# Nanobody design against a thiamin pyrophosphokinase thiamin-binding domain-containing protein

The target was the thiamin pyrophosphokinase thiamin-binding domain-containing protein of Candidatus Atribacteria bacterium 4572_76.

Target sequence: MTAFIKEPGLEMGIIEREKIFFRKIGAGLSLIPLDEKVSGVTITGCKYSLEAGSLLRYKTRGISNIIEQEKAVITVENGLLSYVLNNDISSSTIPD

Starting nanobody, numbered sequentially rather than by an antibody scheme: QVQLQESGGGLVQAGDSLRLSCTTSGSTSNIFLIGWFRQAPGEEREFGASIWIDGSTYYADSVKGRFTISRDNAKNTVYLQMNSLKAEDTAVYYCAAWGFSPYNPHDVVDYWGQGTQVTVSS

In silico complex, binder last:
Amino acid sequence: MTAFIKEPGLEMGIIEREKIFFRKIGAGLSLIPLDEKVSGVTITGCKYSLEAGSLLRYKTRGISNIIEQEKAVITVENGLLSYVLNNDISSSTIPD
Amino acid sequence: QVQLQESGGGLVQAGDSLRLSCTTSGSTSNIFLIGWFRQAPGEEREFGASIWIDGSTYYADSVKGRFTISRDNAKNTVYLQMNSLKAEDTAVYYCAAWGFSPYNPHDVVDYWGQGTQVTVSS
Repeated sequence: MTAFIKEPGLEMGIIEREKIFFRKIGAGLSLIPLDEKVSGVTITGCKYSLEAGSLLRYKTRGISNIIEQEKAVITVENGLLSYVLNNDISSSTIPD
Repeated sequence: QVQLQESGGGLVQAGDSLRLSCTTSGSTSNIFLIGWFRQAPGEEREFGASIWIDGSTYYADSVKGRFTISRDNAKNTVYLQMNSLKAEDTAVYYCAAWGFSPYNPHDVVDYWGQGTQVTVSS
């Protein structure tokens, strides 16, 4: 038993200004603010869109999204935003 | 359930070094991100440093070059090595972890430690 398991199909990183995902239809995408407030966030190509909105770290649960288009784009005007992309969702990707 | 325990805080002089530890316990297999945050009196809790499951690290500009985050998986411990400490580094330092929920594996949940005080006198 390991205390730390890396799941196949996970991609993780930081979005300082822009992140573009290609050919990820069906993947789960979670956004995690590292700064207290991340502003000017625009999300396209996903089930839940956002236009120049704000994400706050102290608000609860991470934002779960699903990529629905061949090109999905996340842009950020201010603040440090991180992401987790989960490609291993084919059998259990039903958002609430 | 994940529990985080910080240690290693204390009173030091400007220019000194200090190493903080964050020991994780409980159901840690779903954790993908561990980070250090800090909160000075009357201020918001700010990001300092992070380490990801793949070993990559990211730092706030205010600490880059002075602080180093590292991980010892055998001890379930993440370290924050703080060098060239300044009075403005005085804060309560919190360890935090993000992982997938055991109840809804596509949901992300966060866990926080109780914090450890670091005081840098000049």

Every structure and binding outcome described here was computed, not measured.

## Binder side chains over the target's strands

The first candidate carried Trp98→Ile in CDR3, and predicted affinity decreased sharply from that of the starting design. The tryptophan had rested against Ile32, on a strand of the target. With isoleucine the complex could not be modelled reliably, so its new contacts were unknown. Isoleucine is also hydrophobic, which suggests that the site needed the breadth of the indole ring.

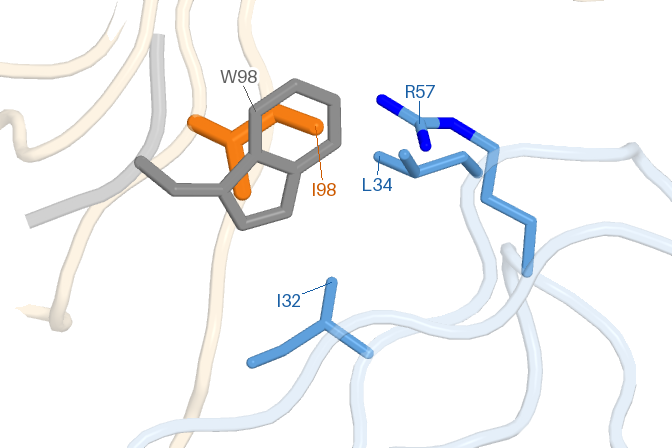
Trp98→Ile, with the old side chain in gray, the new one in orange, and target residues Ile32, Leu34 and Arg57 in blue. Throughout, dashed lines are the polar contacts of just the one model drawn; the description keeps to bonds found in a majority of the models.

Phe100→Val, also in CDR3, gave a large predicted loss. The phenylalanine had lain against target Leu10 and Val84, and the mutant yielded no dependable binding arrangement. Valine was probably too short to span these nonpolar strand residues.

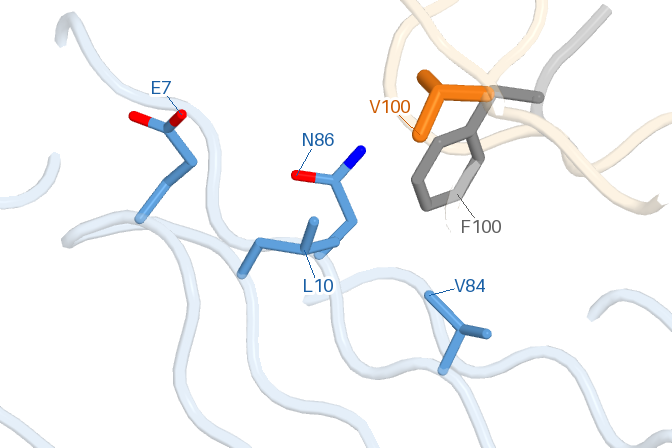
Phe100→Val with target residues Glu7, Leu10, Val84 and Asn86.

In CDR2, Trp52→Val was predicted to be strongly deleterious. The indole had covered target Met12 and Ser82, and without it the nanobody's placement was uncertain. Removing so much flat surface plausibly left a gap over the strands. The starting sequence remained the working design.

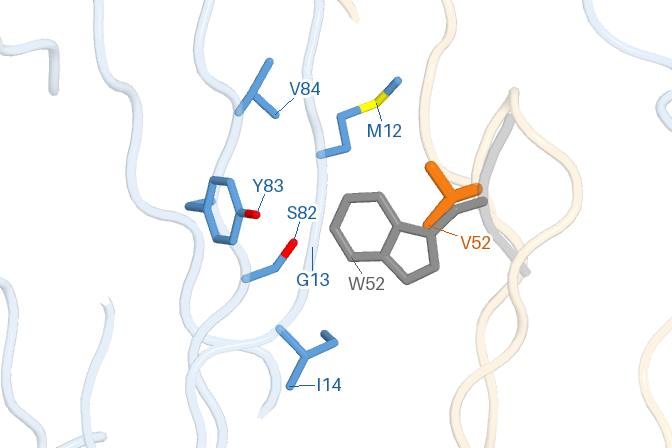
Trp52→Val with target residues Met12, Ile14, Ser82 and Val84.

With Val108→Lys in CDR3, predicted affinity fell steeply. The valine had touched target Ile32 while forming a backbone-to-backbone hydrogen bond with target Gly62. No trustworthy complex emerged for lysine, whose long, charged side chain may have been hard to fit against this nonpolar surface.

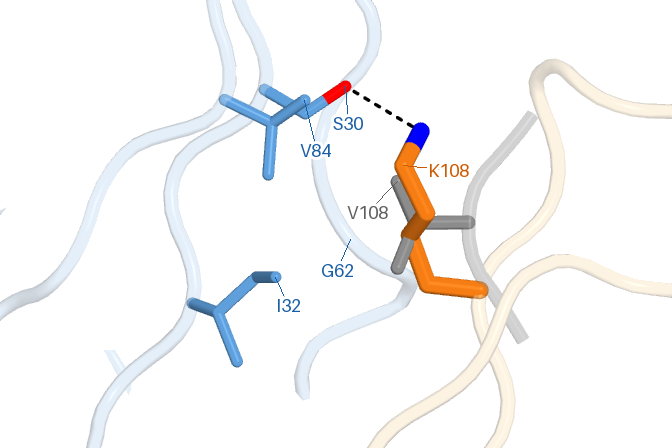
Val108→Lys with target residues Ser30, Ile32, Gly62 and Val84.

## CDR2 and the surrounding loops

Asp54→Asn in CDR2 was predicted to be beneficial. The aspartate had only grazed target Met12, whereas the asparagine settled against it. The two side chains are similar in size, so the likely advantage was that a neutral amide is easier than a carboxylate to shield from water beside a methionine. This candidate became the working design.

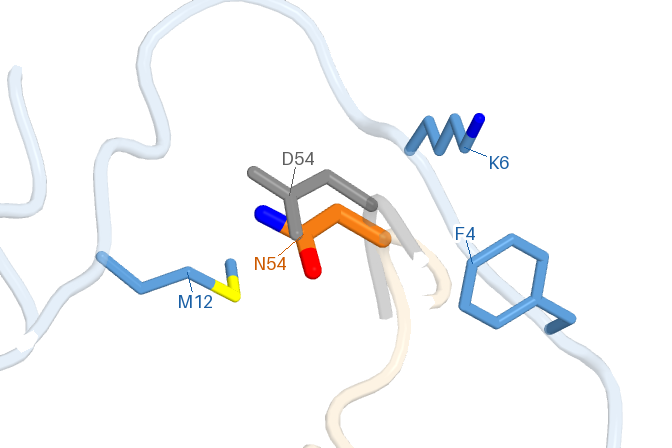
Asp54→Asn with target residues Phe4, Lys6 and Met12.

Val108→Arg in CDR3 brought a large predicted loss and was not kept. In place of the valine's contact with target Ile32 and backbone bond to Gly62, the arginine hydrogen-bonded to target Ser30 and lay along Ser30 and Val84. The nanobody moved on the target, bringing its Phe32 against target Met12. As with lysine, a long cationic side chain seemed to fit poorly, despite the new hydrogen bond.

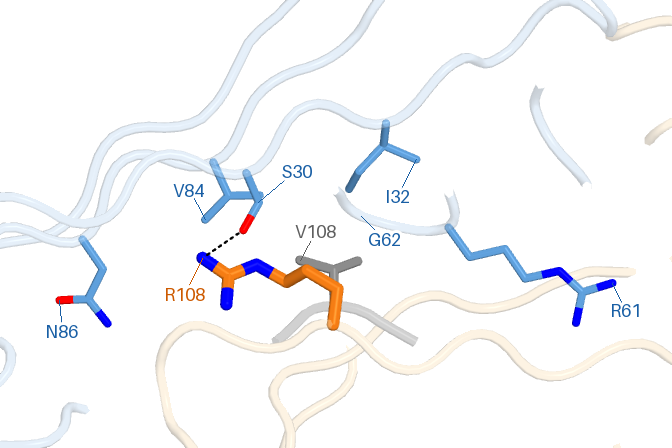
Val108→Arg with target residues Ser30, Ile32, Gly62 and Val84.

Predicted affinity decreased with Tyr58→Met in CDR2. The tyrosine had leaned on target Ile14, and the methionine reached target Phe4 and Leu80 as well, but the nanobody sat differently. Binder Phe32 met target Met12, and binder Asn54 touched target Ile5 and hydrogen-bonded to the Phe4 backbone. Meanwhile binder Ile53 left target Met12, and binder Val108 left target Ile32. The rigid ring may have held a better orientation than flexible methionine could, and tyrosine stayed.

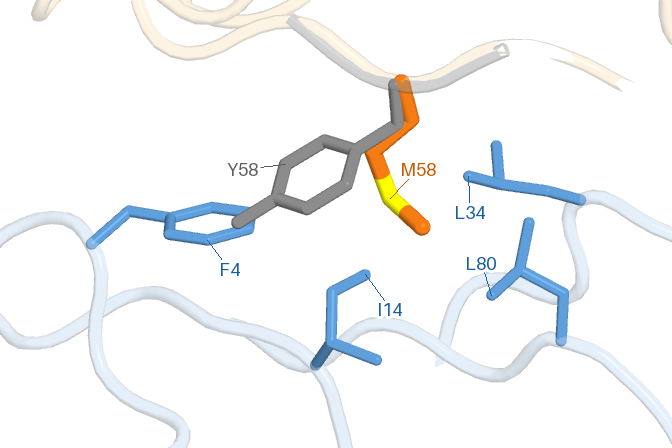
Tyr58→Met, with the old binder laid onto the new pose, beside target residues Phe4, Ile14, Leu34 and Leu80.

Ser29→Thr in CDR1 was predicted to be neutral. The serine had only brushed target Ile5, and the threonine made no lasting contact. Neither side chain seemed to contribute much, and the working design kept serine.

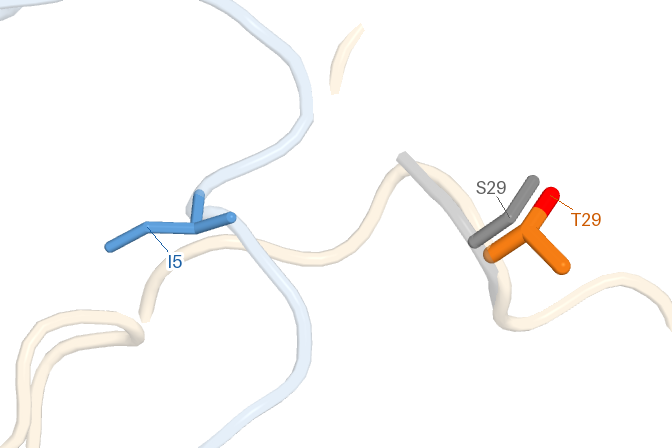
Ser29→Thr with target residue Ile5.

Phe100→Tyr in CDR3 left predicted affinity about where it was. The tyrosine kept the contact with target Leu10 but not the one with Val84, while binder Ile53 picked up target Glu7. Set beside the valine result, this suggested that the aromatic ring mattered and that a hydroxyl was merely tolerated. Phenylalanine was retained.

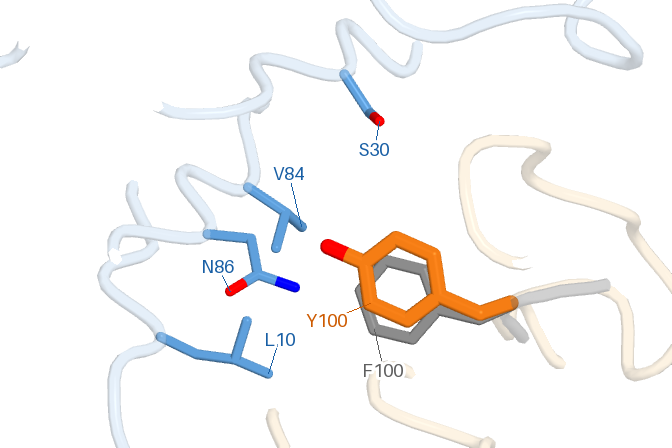
Phe100→Tyr with target residues Leu10, Ser30, Val84 and Asn86.

Ile53→Phe in CDR2 produced a predicted gain. In the working design the isoleucine had contacted only target Met12, but the phenyl ring reached Phe4, Ile5, Leu10, Glu11 and Met12. It probably filled the largely nonpolar space between the target's N-terminal segment and the following strand. CDR1 also engaged that segment: binder Thr28 touched target Ala3 and hydrogen-bonded to the Thr2 backbone, and binder Ile31 met target Phe4. Although binder Val108 lost its contact with target Ile32, Phe53 joined Asn54 in the working design.

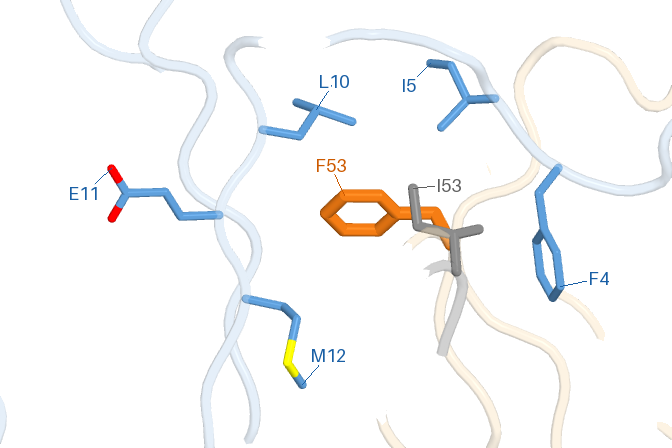
Ile53→Phe with target residues Phe4, Ile5, Leu10, Glu11 and Met12.

## CDR3 and the target loop around Arg57

On this background, Val108→Arg was predicted to be strongly deleterious. The valine had been only loosely near target Ser30, Thr60 and Ser64. The arginine lay against target Thr60 and Ile63, with a backbone hydrogen bond to Ser64. Binder Leu33 and Phe100 gained contacts with target Ile32 and Asn86, respectively, but binder Tyr58 lost target Leu80 and binder Trp98 lost target Arg57. Since the valine had so little contact to give up, the penalty more likely came from accommodating a long, positive side chain. Valine stayed.

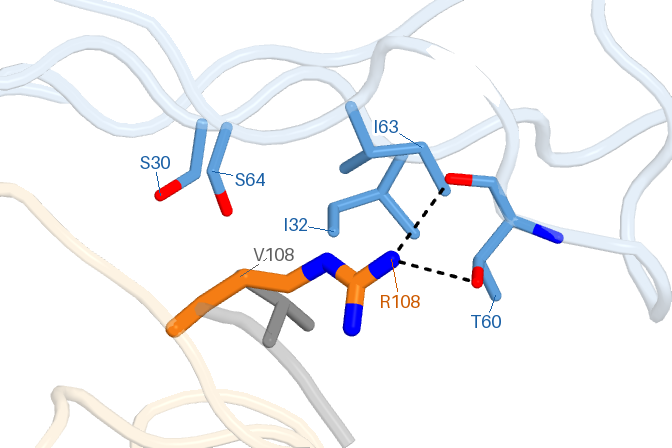
Val108→Arg with target residues Ser30, Ile32, Thr60, Ile63 and Ser64.

Predicted affinity increased with Asp110→Gln in CDR3. The aspartate had made only glancing contact with target Arg57 and Thr60, whereas the glutamine hydrogen-bonded to the Arg57 backbone. Glutamine is longer and, unlike a carboxylate, can donate a hydrogen bond, which may have suited this loop better than a charge opposite to the arginine's. Binder Val108 regained target Ile32, while binder His106 lost target Ile66. The mutation was carried forward.

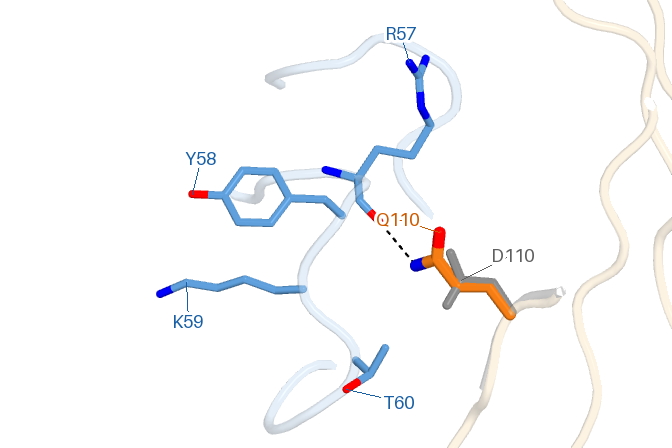
Asp110→Gln with target residues Arg57, Tyr58, Lys59 and Thr60.

Ser101→Asp in CDR3 brought neither a predicted gain nor a loss. Neither residue touched the target consistently, so the added charge probably stayed in solvent. The mutation was not adopted.

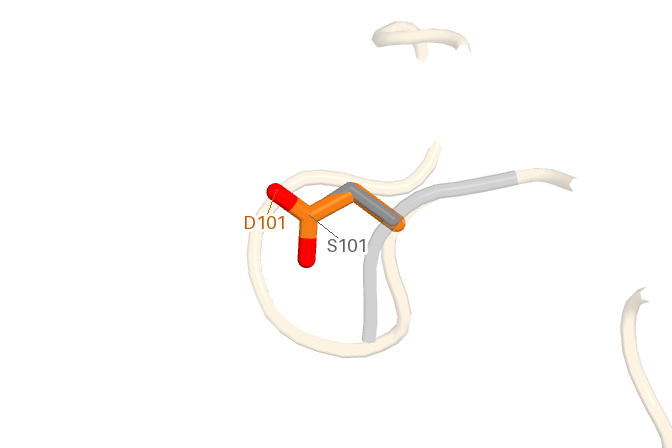
Ser101→Asp, with no target residue close enough to be drawn.

## CDR1 and the loops beside it

Ser29→Phe in CDR1 made no appreciable difference to predicted affinity. The serine had skimmed target Phe4 and Ile5, and the phenylalanine formed a backbone-to-backbone hydrogen bond with Ile5 without its ring finding a steady partner. Together with the threonine result, this marked position 29 as tolerant of both small and large side chains. Serine was kept.

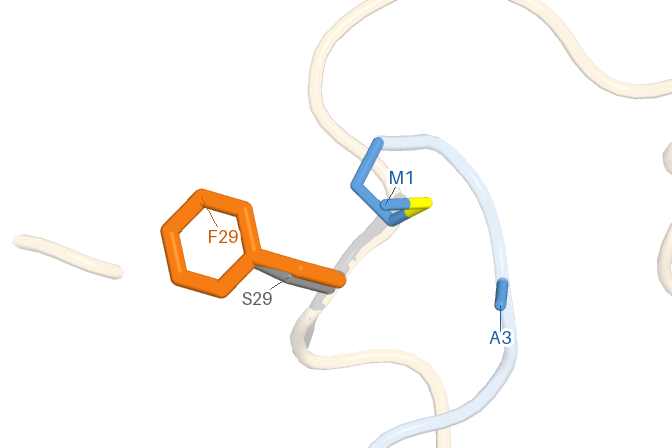
Ser29→Phe with target residues Met1 and Ala3.

For Ile31→Leu in CDR1, the prediction was neutral. The leucine gave up the isoleucine's contact with target Phe4 but preserved the backbone-to-backbone hydrogen bond with target Ile5. The main chain may therefore have mattered more here than the branching of the side chain. The working design was unchanged.

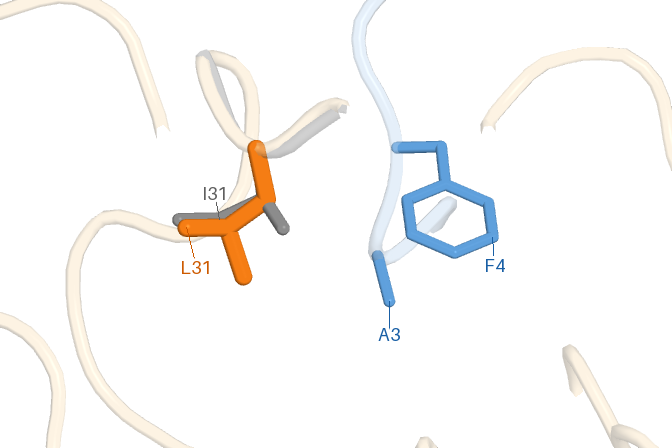
Ile31→Leu with target residues Ala3 and Phe4.

Trp52→Phe in CDR2 resulted in a predicted loss. The tryptophan had covered target Met12, Ser82 and Val84, and the smaller ring kept Met12 and Ser82 but traded Val84 for Ile14. Binder Phe32 gained target Met12, while binder Phe53 lost target Glu11 and binder Val108 lost target Ile32. The penalty was milder than valine's had been on the starting design, consistent with a site that rewards a large aromatic surface. Tryptophan remained.

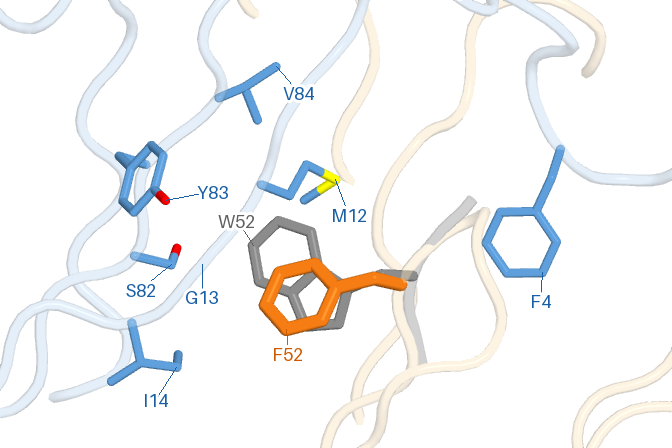
Trp52→Phe with target residues Met12, Ile14, Ser82 and Val84.

Predicted affinity held steady with Tyr103→Asp in CDR3. Neither side chain had a persistent partner on the target, which probably explains why so drastic a chemical change mattered so little. It was not carried forward.

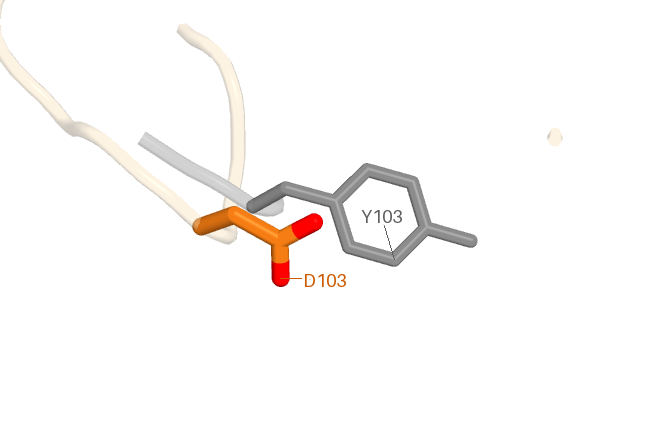
Tyr103→Asp, with no target residue close enough to be drawn.

His106→Tyr in CDR3 was predicted to be neutral. The tyrosine kept the histidine's backbone hydrogen bond to target Ser64 and added contacts with Ile89, Ser92 and Ile94, toward the target's C-terminus. The contacts did not explain why this extra surface brought no benefit. Histidine was retained.

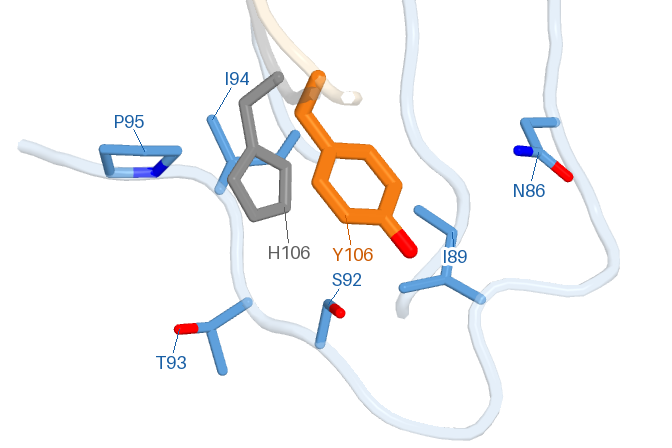
His106→Tyr with target residues Asn86, Ile89, Ser92 and Ile94.

## The resulting complex

The best design overall combined Asp54→Asn, Ile53→Phe and Asp110→Gln. Its predicted affinity was far higher than that of the starting nanobody, and its interface was modelled with confidence.

Final sequence: QVQLQESGGGLVQAGDSLRLSCTTSGSTSNIFLIGWFRQAPGEEREFGASIWFNGSTYYADSVKGRFTISRDNAKNTVYLQMNSLKAEDTAVYYCAAWGFSPYNPHDVVQYWGQGTQVTVSS

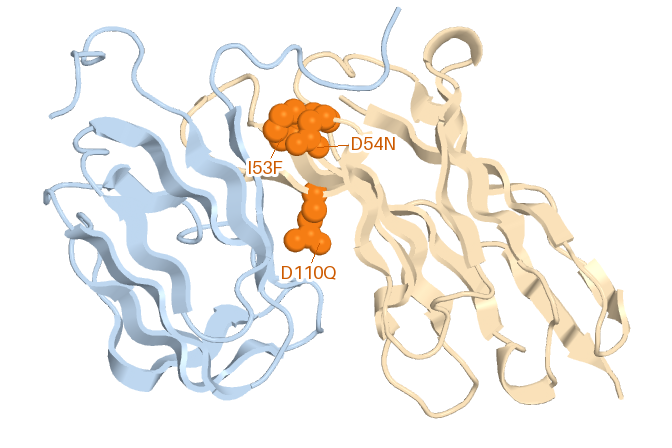
The whole final complex, with the target in pale blue, the binder in pale orange, and the side chains that differ from the start as orange spheres.

## What the target wants from a binder

The predictions favored large aromatic side chains over the target's hydrophobic strands and N-terminal segment. Binder Trp52 covered target Met12, Ser82 and Val84, and Trp98 met target Ile32 and Arg57. Phe100, for which tyrosine could substitute, lay against target Ile5, Leu10 and Val84. Phe53 bridged from target Phe4 and Ile5 to Met12, and Tyr58 rested on target Ile14 and Leu80. Binder Phe32, Phe37 and Phe47 extended this aromatic surface, though they were never varied.

Around that core, the predictions preferred neutral amides to aspartate at binder positions 54 and 110, with Gln110 bonding to the target's Arg57 backbone. Compact, nonpolar valine suited position 108, beside target Ile32 and Ile63. Backbone hydrogen bonds from binder positions 31 and 106, to target Ile5 and Ser64, survived the substitutions tried there. Those positions, along with 29, 101 and 103, accepted change without a predicted gain.

The predictions argued against smaller side chains at binder positions 52, 98 and 100, methionine at 58, and lysine or arginine at 108. New contacts alone were a poor guide, since several candidates that made them lost predicted affinity when the nanobody moved or contacts elsewhere were given up.